Student: The target is an anti-sigma factor antagonist from an unclassified Limnothrix.

Target sequence: MVPMMYSPHVLELQGRCDTHSSADLRQQFEQLAQEVSATDTSAPVWLLDLSQVSSIDSSGLSAFIAGFKLARQQGGALLFCAPSDPVRMVFEIAQLDRVFPIYESQAAALAAWEQQTLEPTFNPLAA

Starting nanobody, numbered sequentially along its chain: DVQLQASGGGSVQAGGSLRLSCVASQNITDNNVMGWYRQVPGSQRERVALIWGDRINYAGSVEGRFTISRDNAKNSIYLQMNNLKPEDSAVYYCRAAFDTSYWGQGTQVTVSS

Tutor: Every structure and binding outcome here comes from prediction, and none from measurement.

Student: The first candidate is L50G/S101N. What happens?

Tutor: Binder L50, in CDR2, rests against target E92 and I93, while S101, in CDR3, only grazes target D85 and M89. The pair is expected to hurt relative to the start. The nanobody no longer has a reliable placement on the target. Glycine probably leaves a gap where leucine covers the helix, but either substitution could contribute.

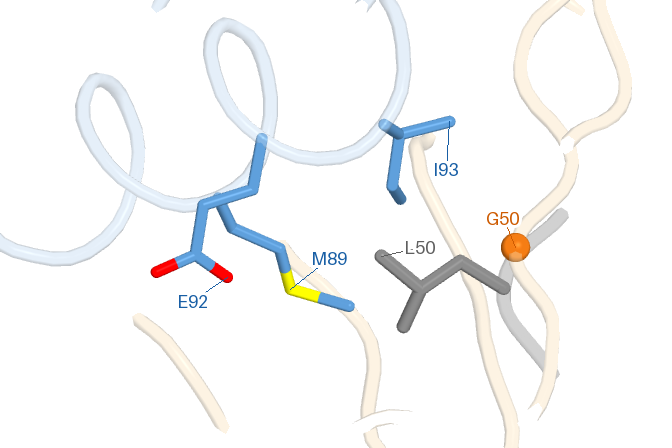
L50G near target M89, E92 and I93, with the old side chain in gray, the new residue in orange and target residues in blue. Here and below, any dashes link polar atoms that lie close in one sampled model; the text goes by what most predictions agree on, which may be fewer bonds.

Student: What about V33W/R95I?

Tutor: V33, in CDR1, sits against target M89, V90 and I93, and binder R95, in CDR3, also leans on that methionine. This is predicted to be severely damaging, and no dependable complex emerges. Tryptophan may be too large for valine's space, while isoleucine lacks arginine's reach and charge.

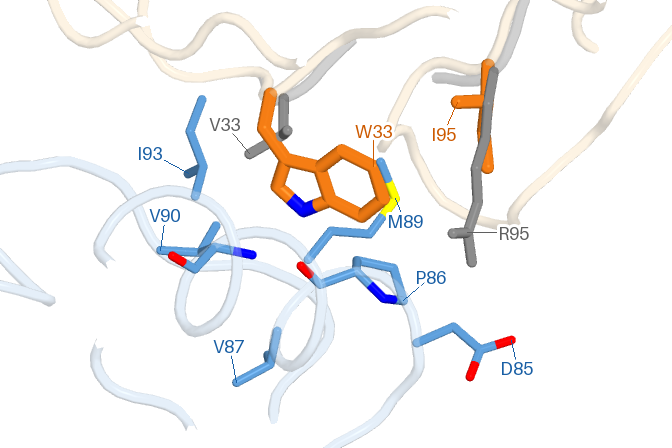
V33W/R95I laid onto the earlier design's pose, with target D85, P86, V87, M89, V90 and I93.

Student: And N32K/N57L/R95H?

Tutor: On the binder, N32 in CDR1 has no steady partner, N57 in CDR2 touches target I93, and R95 meets target M89. The combination is computed to be unfavorable. Its placement is too uncertain to reveal new contacts. Histidine may fall short of the methionine, although the three effects cannot be separated.

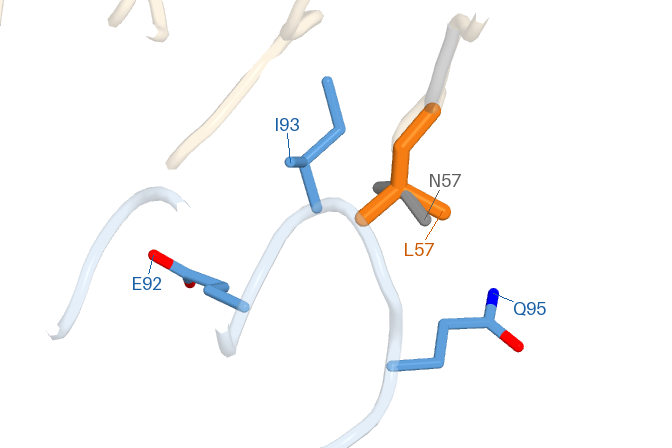
N57L laid onto the earlier design's pose, beside target E92, I93 and Q95.

Student: What does S101N do alone?

Tutor: The serine makes only faint contact with target D85 and M89. Replacing it is expected to hurt, and leaves the binding arrangement unresolved. Such light contact does not explain much, but there may be little room for a larger amide. It also means the first candidate's result cannot be pinned on glycine.

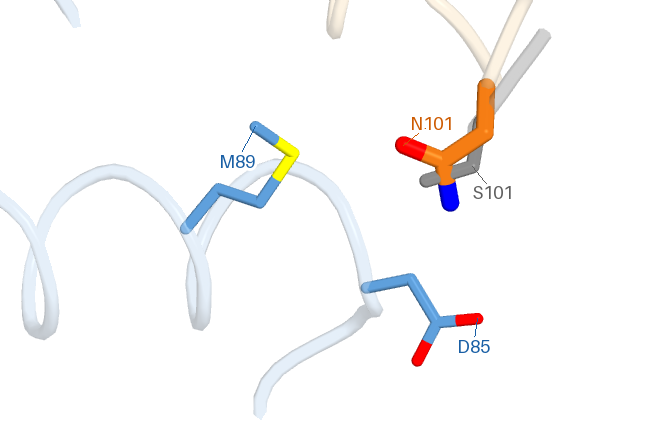
S101N beside target D85 and M89.

Student: How does R95F fare?

Tutor: The arginine lies along target M89. Phenylalanine is predicted to be damaging, with no trustworthy docking arrangement. Aromatic rings often pair well with methionine, so the result suggests that this position needs more than a nonpolar surface, perhaps flexibility or a positive tip near target D85.

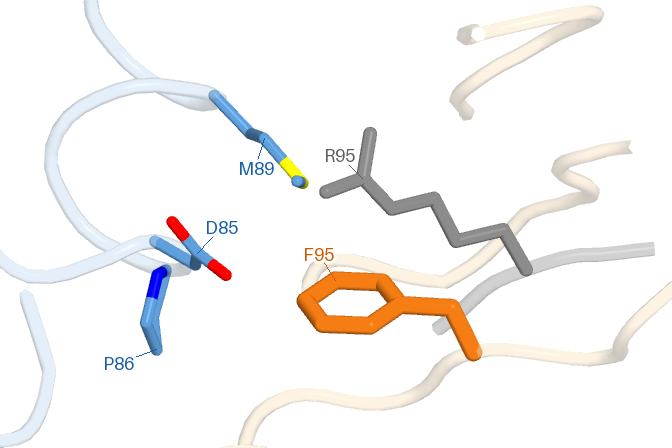
R95F with target D85, P86 and M89.

Student: What comes of A97Q/D99E?

Tutor: Both are in CDR3, where A97 nestles against target P86 and M89, and D99 brushes target S54 and P86. Together they are computed to be unfavorable, so the start remains the best design so far. The new contacts cannot be established, but glutamine could crowd a space suited to alanine's methyl group.

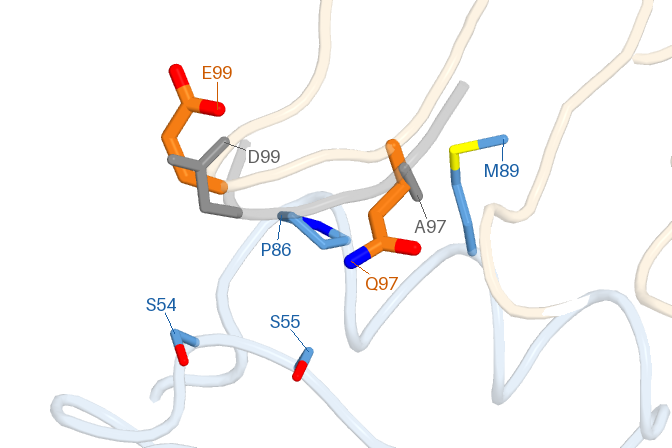
A97Q/D99E near target S54, S55, P86 and M89.

Student: What about L50M/R55L/D99E?

Tutor: L50 contacts target E92 and I93, binder R55 in CDR2 lies over target I93 and A94, and D99 skims target S54 and P86. This candidate is predicted to be advantageous and becomes the best design so far.

Binder M50 keeps leucine's partners and adds target M89, L55 keeps arginine's partners, and E99 just reaches target P86. Binder S101 now settles against target D85 and hydrogen bonds to it. The longer, flexible methionine may cover the helix better, though no single substitution can take the credit.

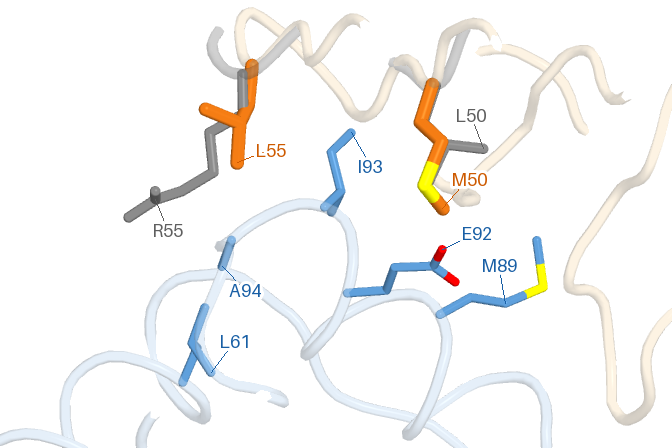
L50M/R55L with target L61, M89, E92, I93 and A94.

Student: On that design, what does W52T do?

Tutor: W52, in CDR2, spans target D57, S58, L61, V90 and I93. Threonine is expected to hurt badly, and the prediction cannot place the binder with any assurance. The broad indole ring bridges two stretches of the target, which a small side chain presumably cannot do.

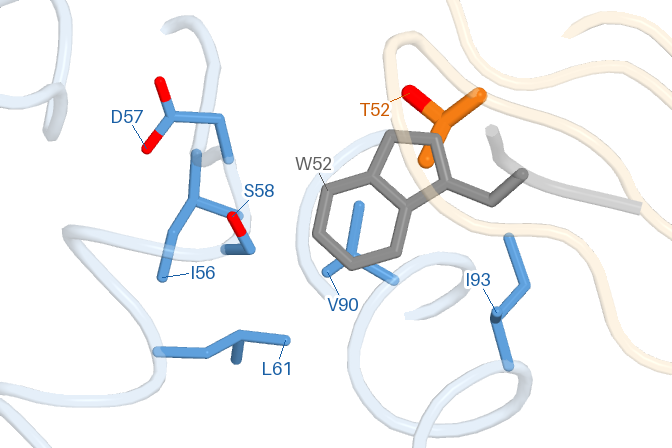
W52T among target I56, D57, S58, L61, V90 and I93.

Student: And L55R/N57L?

Tutor: Binder L55 touches target I93 and A94, and binder N57 meets the same isoleucine. The pair is expected to help, so the best design so far now carries L50M/N57L/D99E, with its original R55 restored.

That arginine contacts target I93, and binder L57 reaches target I93 and Q95, although V33 loses touch with the isoleucine. Leucine plausibly suits this nonpolar surface better than asparagine, while arginine may suit a partly exposed edge. N57L also appears in an earlier unfavorable trio, which shows why a group's outcome is no verdict on each member.

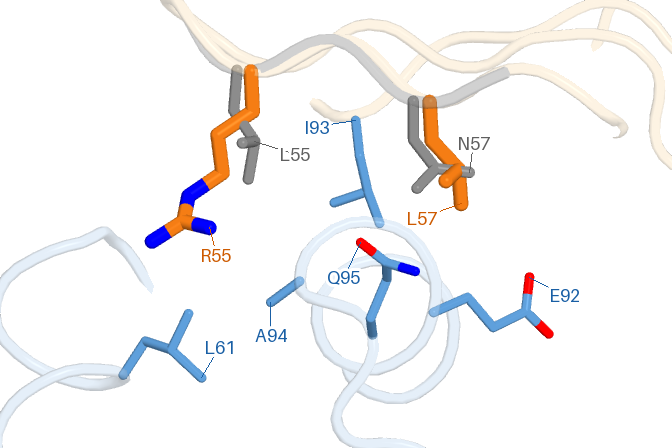
L55R/N57L with target L61, E92, I93, A94 and Q95.

Student: How does L57Y/E99R compare?

Tutor: Binder L57 rests on target I93 and Q95, and E99 lightly touches target S54 and P86. The change is computed to be unfavorable. Tyrosine keeps leucine's partners, and arginine grazes the proline. Binder V33 regains target I93, and Y37 and R47 form hydrogen bonds to target E92, the latter to its backbone. However, the salt bridges from binder R47 to target E92 and from binder R95 to target D85 disappear, which may outweigh those gains.

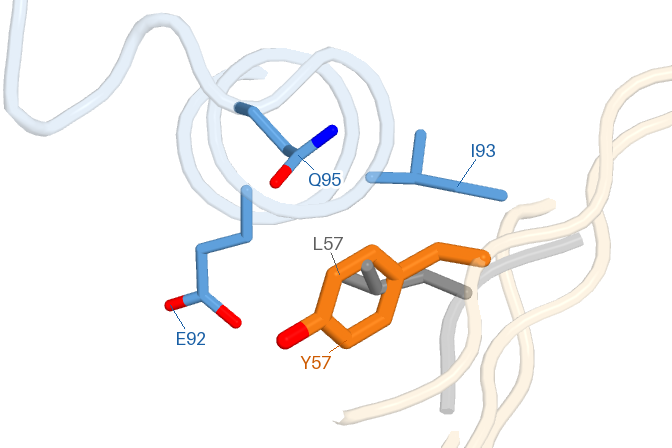
L57Y beside target E92, I93 and Q95.

Student: What happens with F98M/E99L/S101D?

Tutor: In CDR3, F98 has no lasting target contact, E99 brushes target S54 and P86, and S101 hydrogen bonds to target D85. This set is predicted to be strongly damaging.

Binder M98 skims target P86 and L99 sits against target S54 and P86, but D101 puts a negative charge beside target D85. The nanobody shifts, pulling its M50 off target M89 and E92, and its L57 off target Q95. Repulsion between the aspartates is a likely cause, though it is not tested alone.

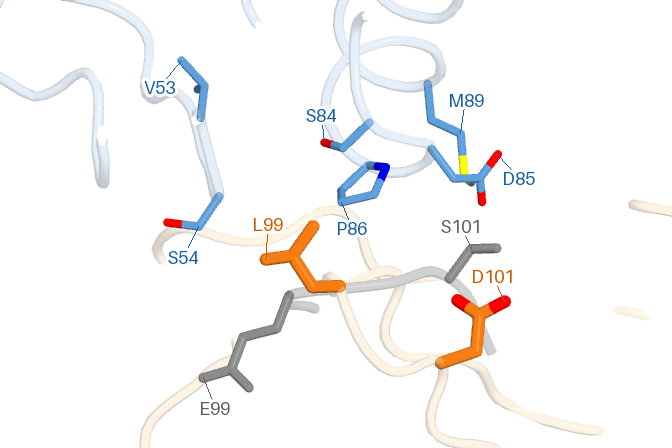
E99L/S101D with target V53, S54, S84, D85, P86 and M89.

Student: What about V33N/R55H/L57A?

Tutor: Binder V33 contacts target M89 and V90, R55 contacts target I93, and L57 covers target I93 and Q95. These substitutions are computed to be highly unfavorable, and no convincing complex forms. A polar amide against nonpolar residues, together with shorter CDR2 side chains, probably erodes the hydrophobic fit along the helix.

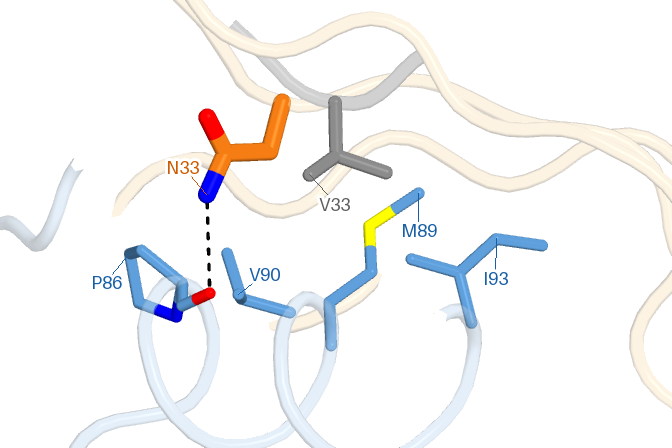
V33N near target P86, M89, V90 and I93.

Student: And R95Q by itself?

Tutor: Binder R95 forms a salt bridge with target D85 while lying against target M89. Glutamine is expected to hurt a great deal. It still touches the methionine but cannot supply the charge pair. Binder S101 also loses its hydrogen bond to target D85, M50 leaves target E92, and L57 leaves target Q95, although R55 gains target A94. This suggests that arginine's charge helps hold the wider interface in position.

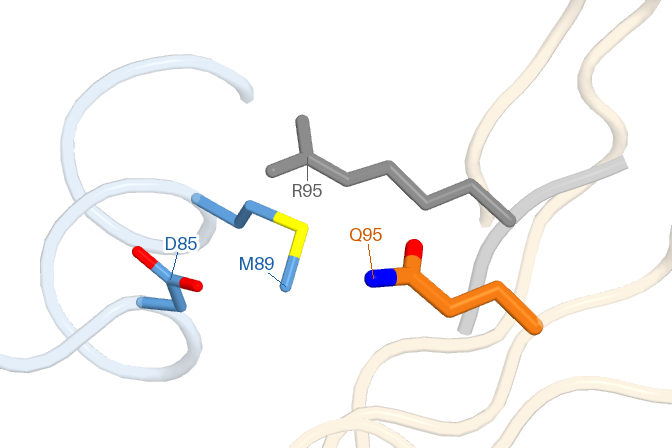
R95Q beside target D85 and M89.

Student: What does L57I/A97L do?

Tutor: Binder L57 meets target I93 and Q95, and A97 fits against target P86 and M89. The pair is predicted to be damaging. Both new side chains keep those partners, but their surroundings adjust. Binder V33 trades target V90 for I93, Y37 gains a hydrogen bond to target E92, R47 gains a salt bridge to target D97, and S101 no longer sits snugly against target D85. The contacts give no clear explanation, though extra bulk or altered branching may disturb the fit.

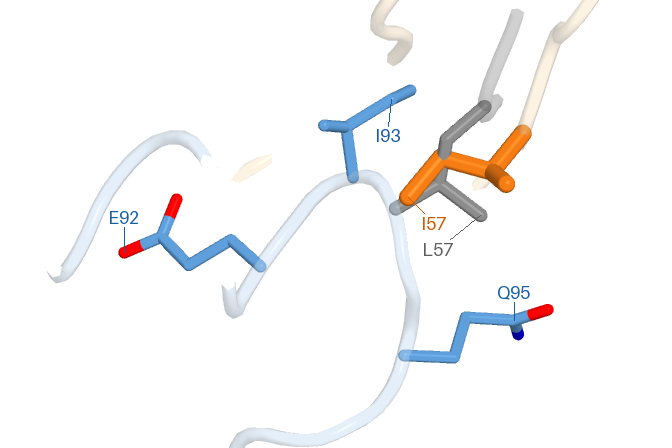
L57I with target E92, I93 and Q95.

Student: How about I51L?

Tutor: Binder I51, in CDR2, has only glancing contact with target I93. Leucine is computed to be favorable and joins the best design so far. It touches that residue just as lightly, while binder N31, in CDR1, gains contact with target D57. The benefit may be indirect, through a small adjustment of neighboring loops.

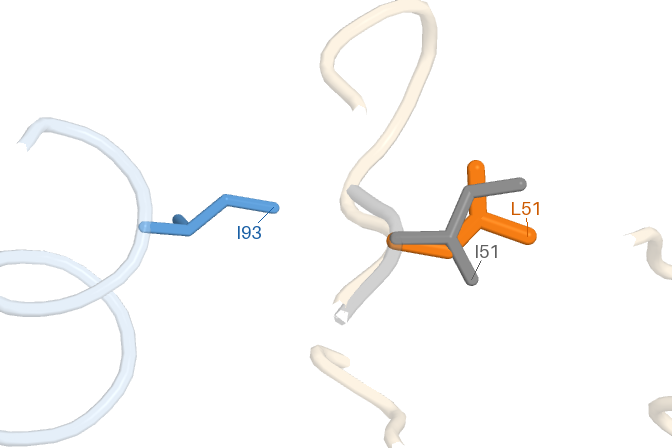
I51L near target I93.

Student: And R95G/S101Y?

Tutor: Both binder residues hold target D85, R95 through a salt bridge and S101 through a hydrogen bond, and the arginine also covers target M89. Replacing them is predicted to be very damaging, leaving the binder without a credible position. Glycine removes the charged side chain, and tyrosine is probably too bulky for serine's place.

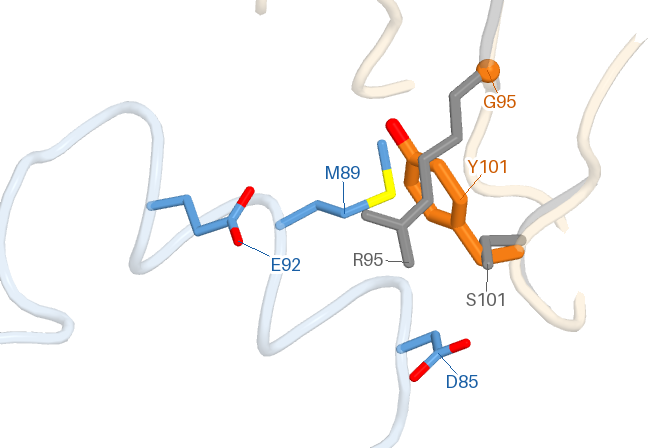
R95G/S101Y laid onto the earlier design's pose, with target D85, M89 and E92.

Student: Which design is best overall?

Tutor: The one carrying L50M/I51L/N57L/D99E. It is computed to be far more favorable than the start, and its interface is predicted with confidence.

Final sequence: DVQLQASGGGSVQAGGSLRLSCVASQNITDNNVMGWYRQVPGSQRERVAMLWGDRILYAGSVEGRFTISRDNAKNSIYLQMNNLKPEDSAVYYCRAAFETSYWGQGTQVTVSS

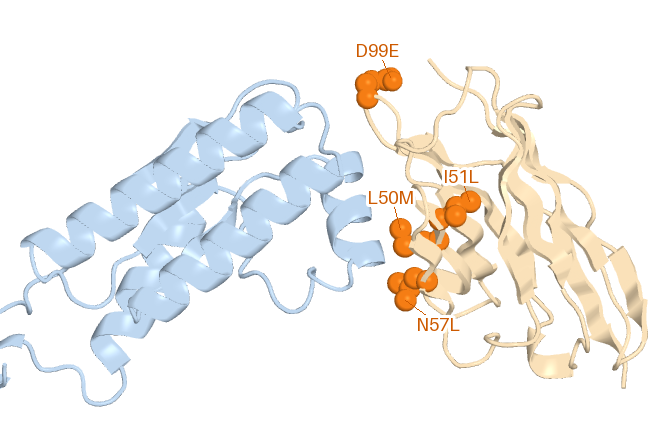
The whole final complex, with the target in pale blue, the binder in pale orange and the side chains of L50M/I51L/N57L/D99E as orange spheres.

Student: What does this target want from a binder?

Tutor: The predictions favor a close nonpolar covering over the target helix bearing M89, V90 and I93. On the binder, that means a compact V33, a flexible M50, a leucine at 57 with R55 alongside, and the large ring of W52, which also reaches target D57, S58 and L61. A small A97 fits against target P86 and M89, and leucine at binder position 51 seems to help indirectly. The support for M50 and L57 comes only from combined substitutions, and E99 has no clear role of its own.

They also favor two polar partners for target D85: a long, positive arginine at binder position 95 and a small, hydrogen-bonding serine at 101. They disfavor replacing either one, or shrinking W52. With less certainty, since those substitutions come in groups, they argue against a negative charge beside target D85, a bulky or polar residue at binder position 33, and extra bulk at 97.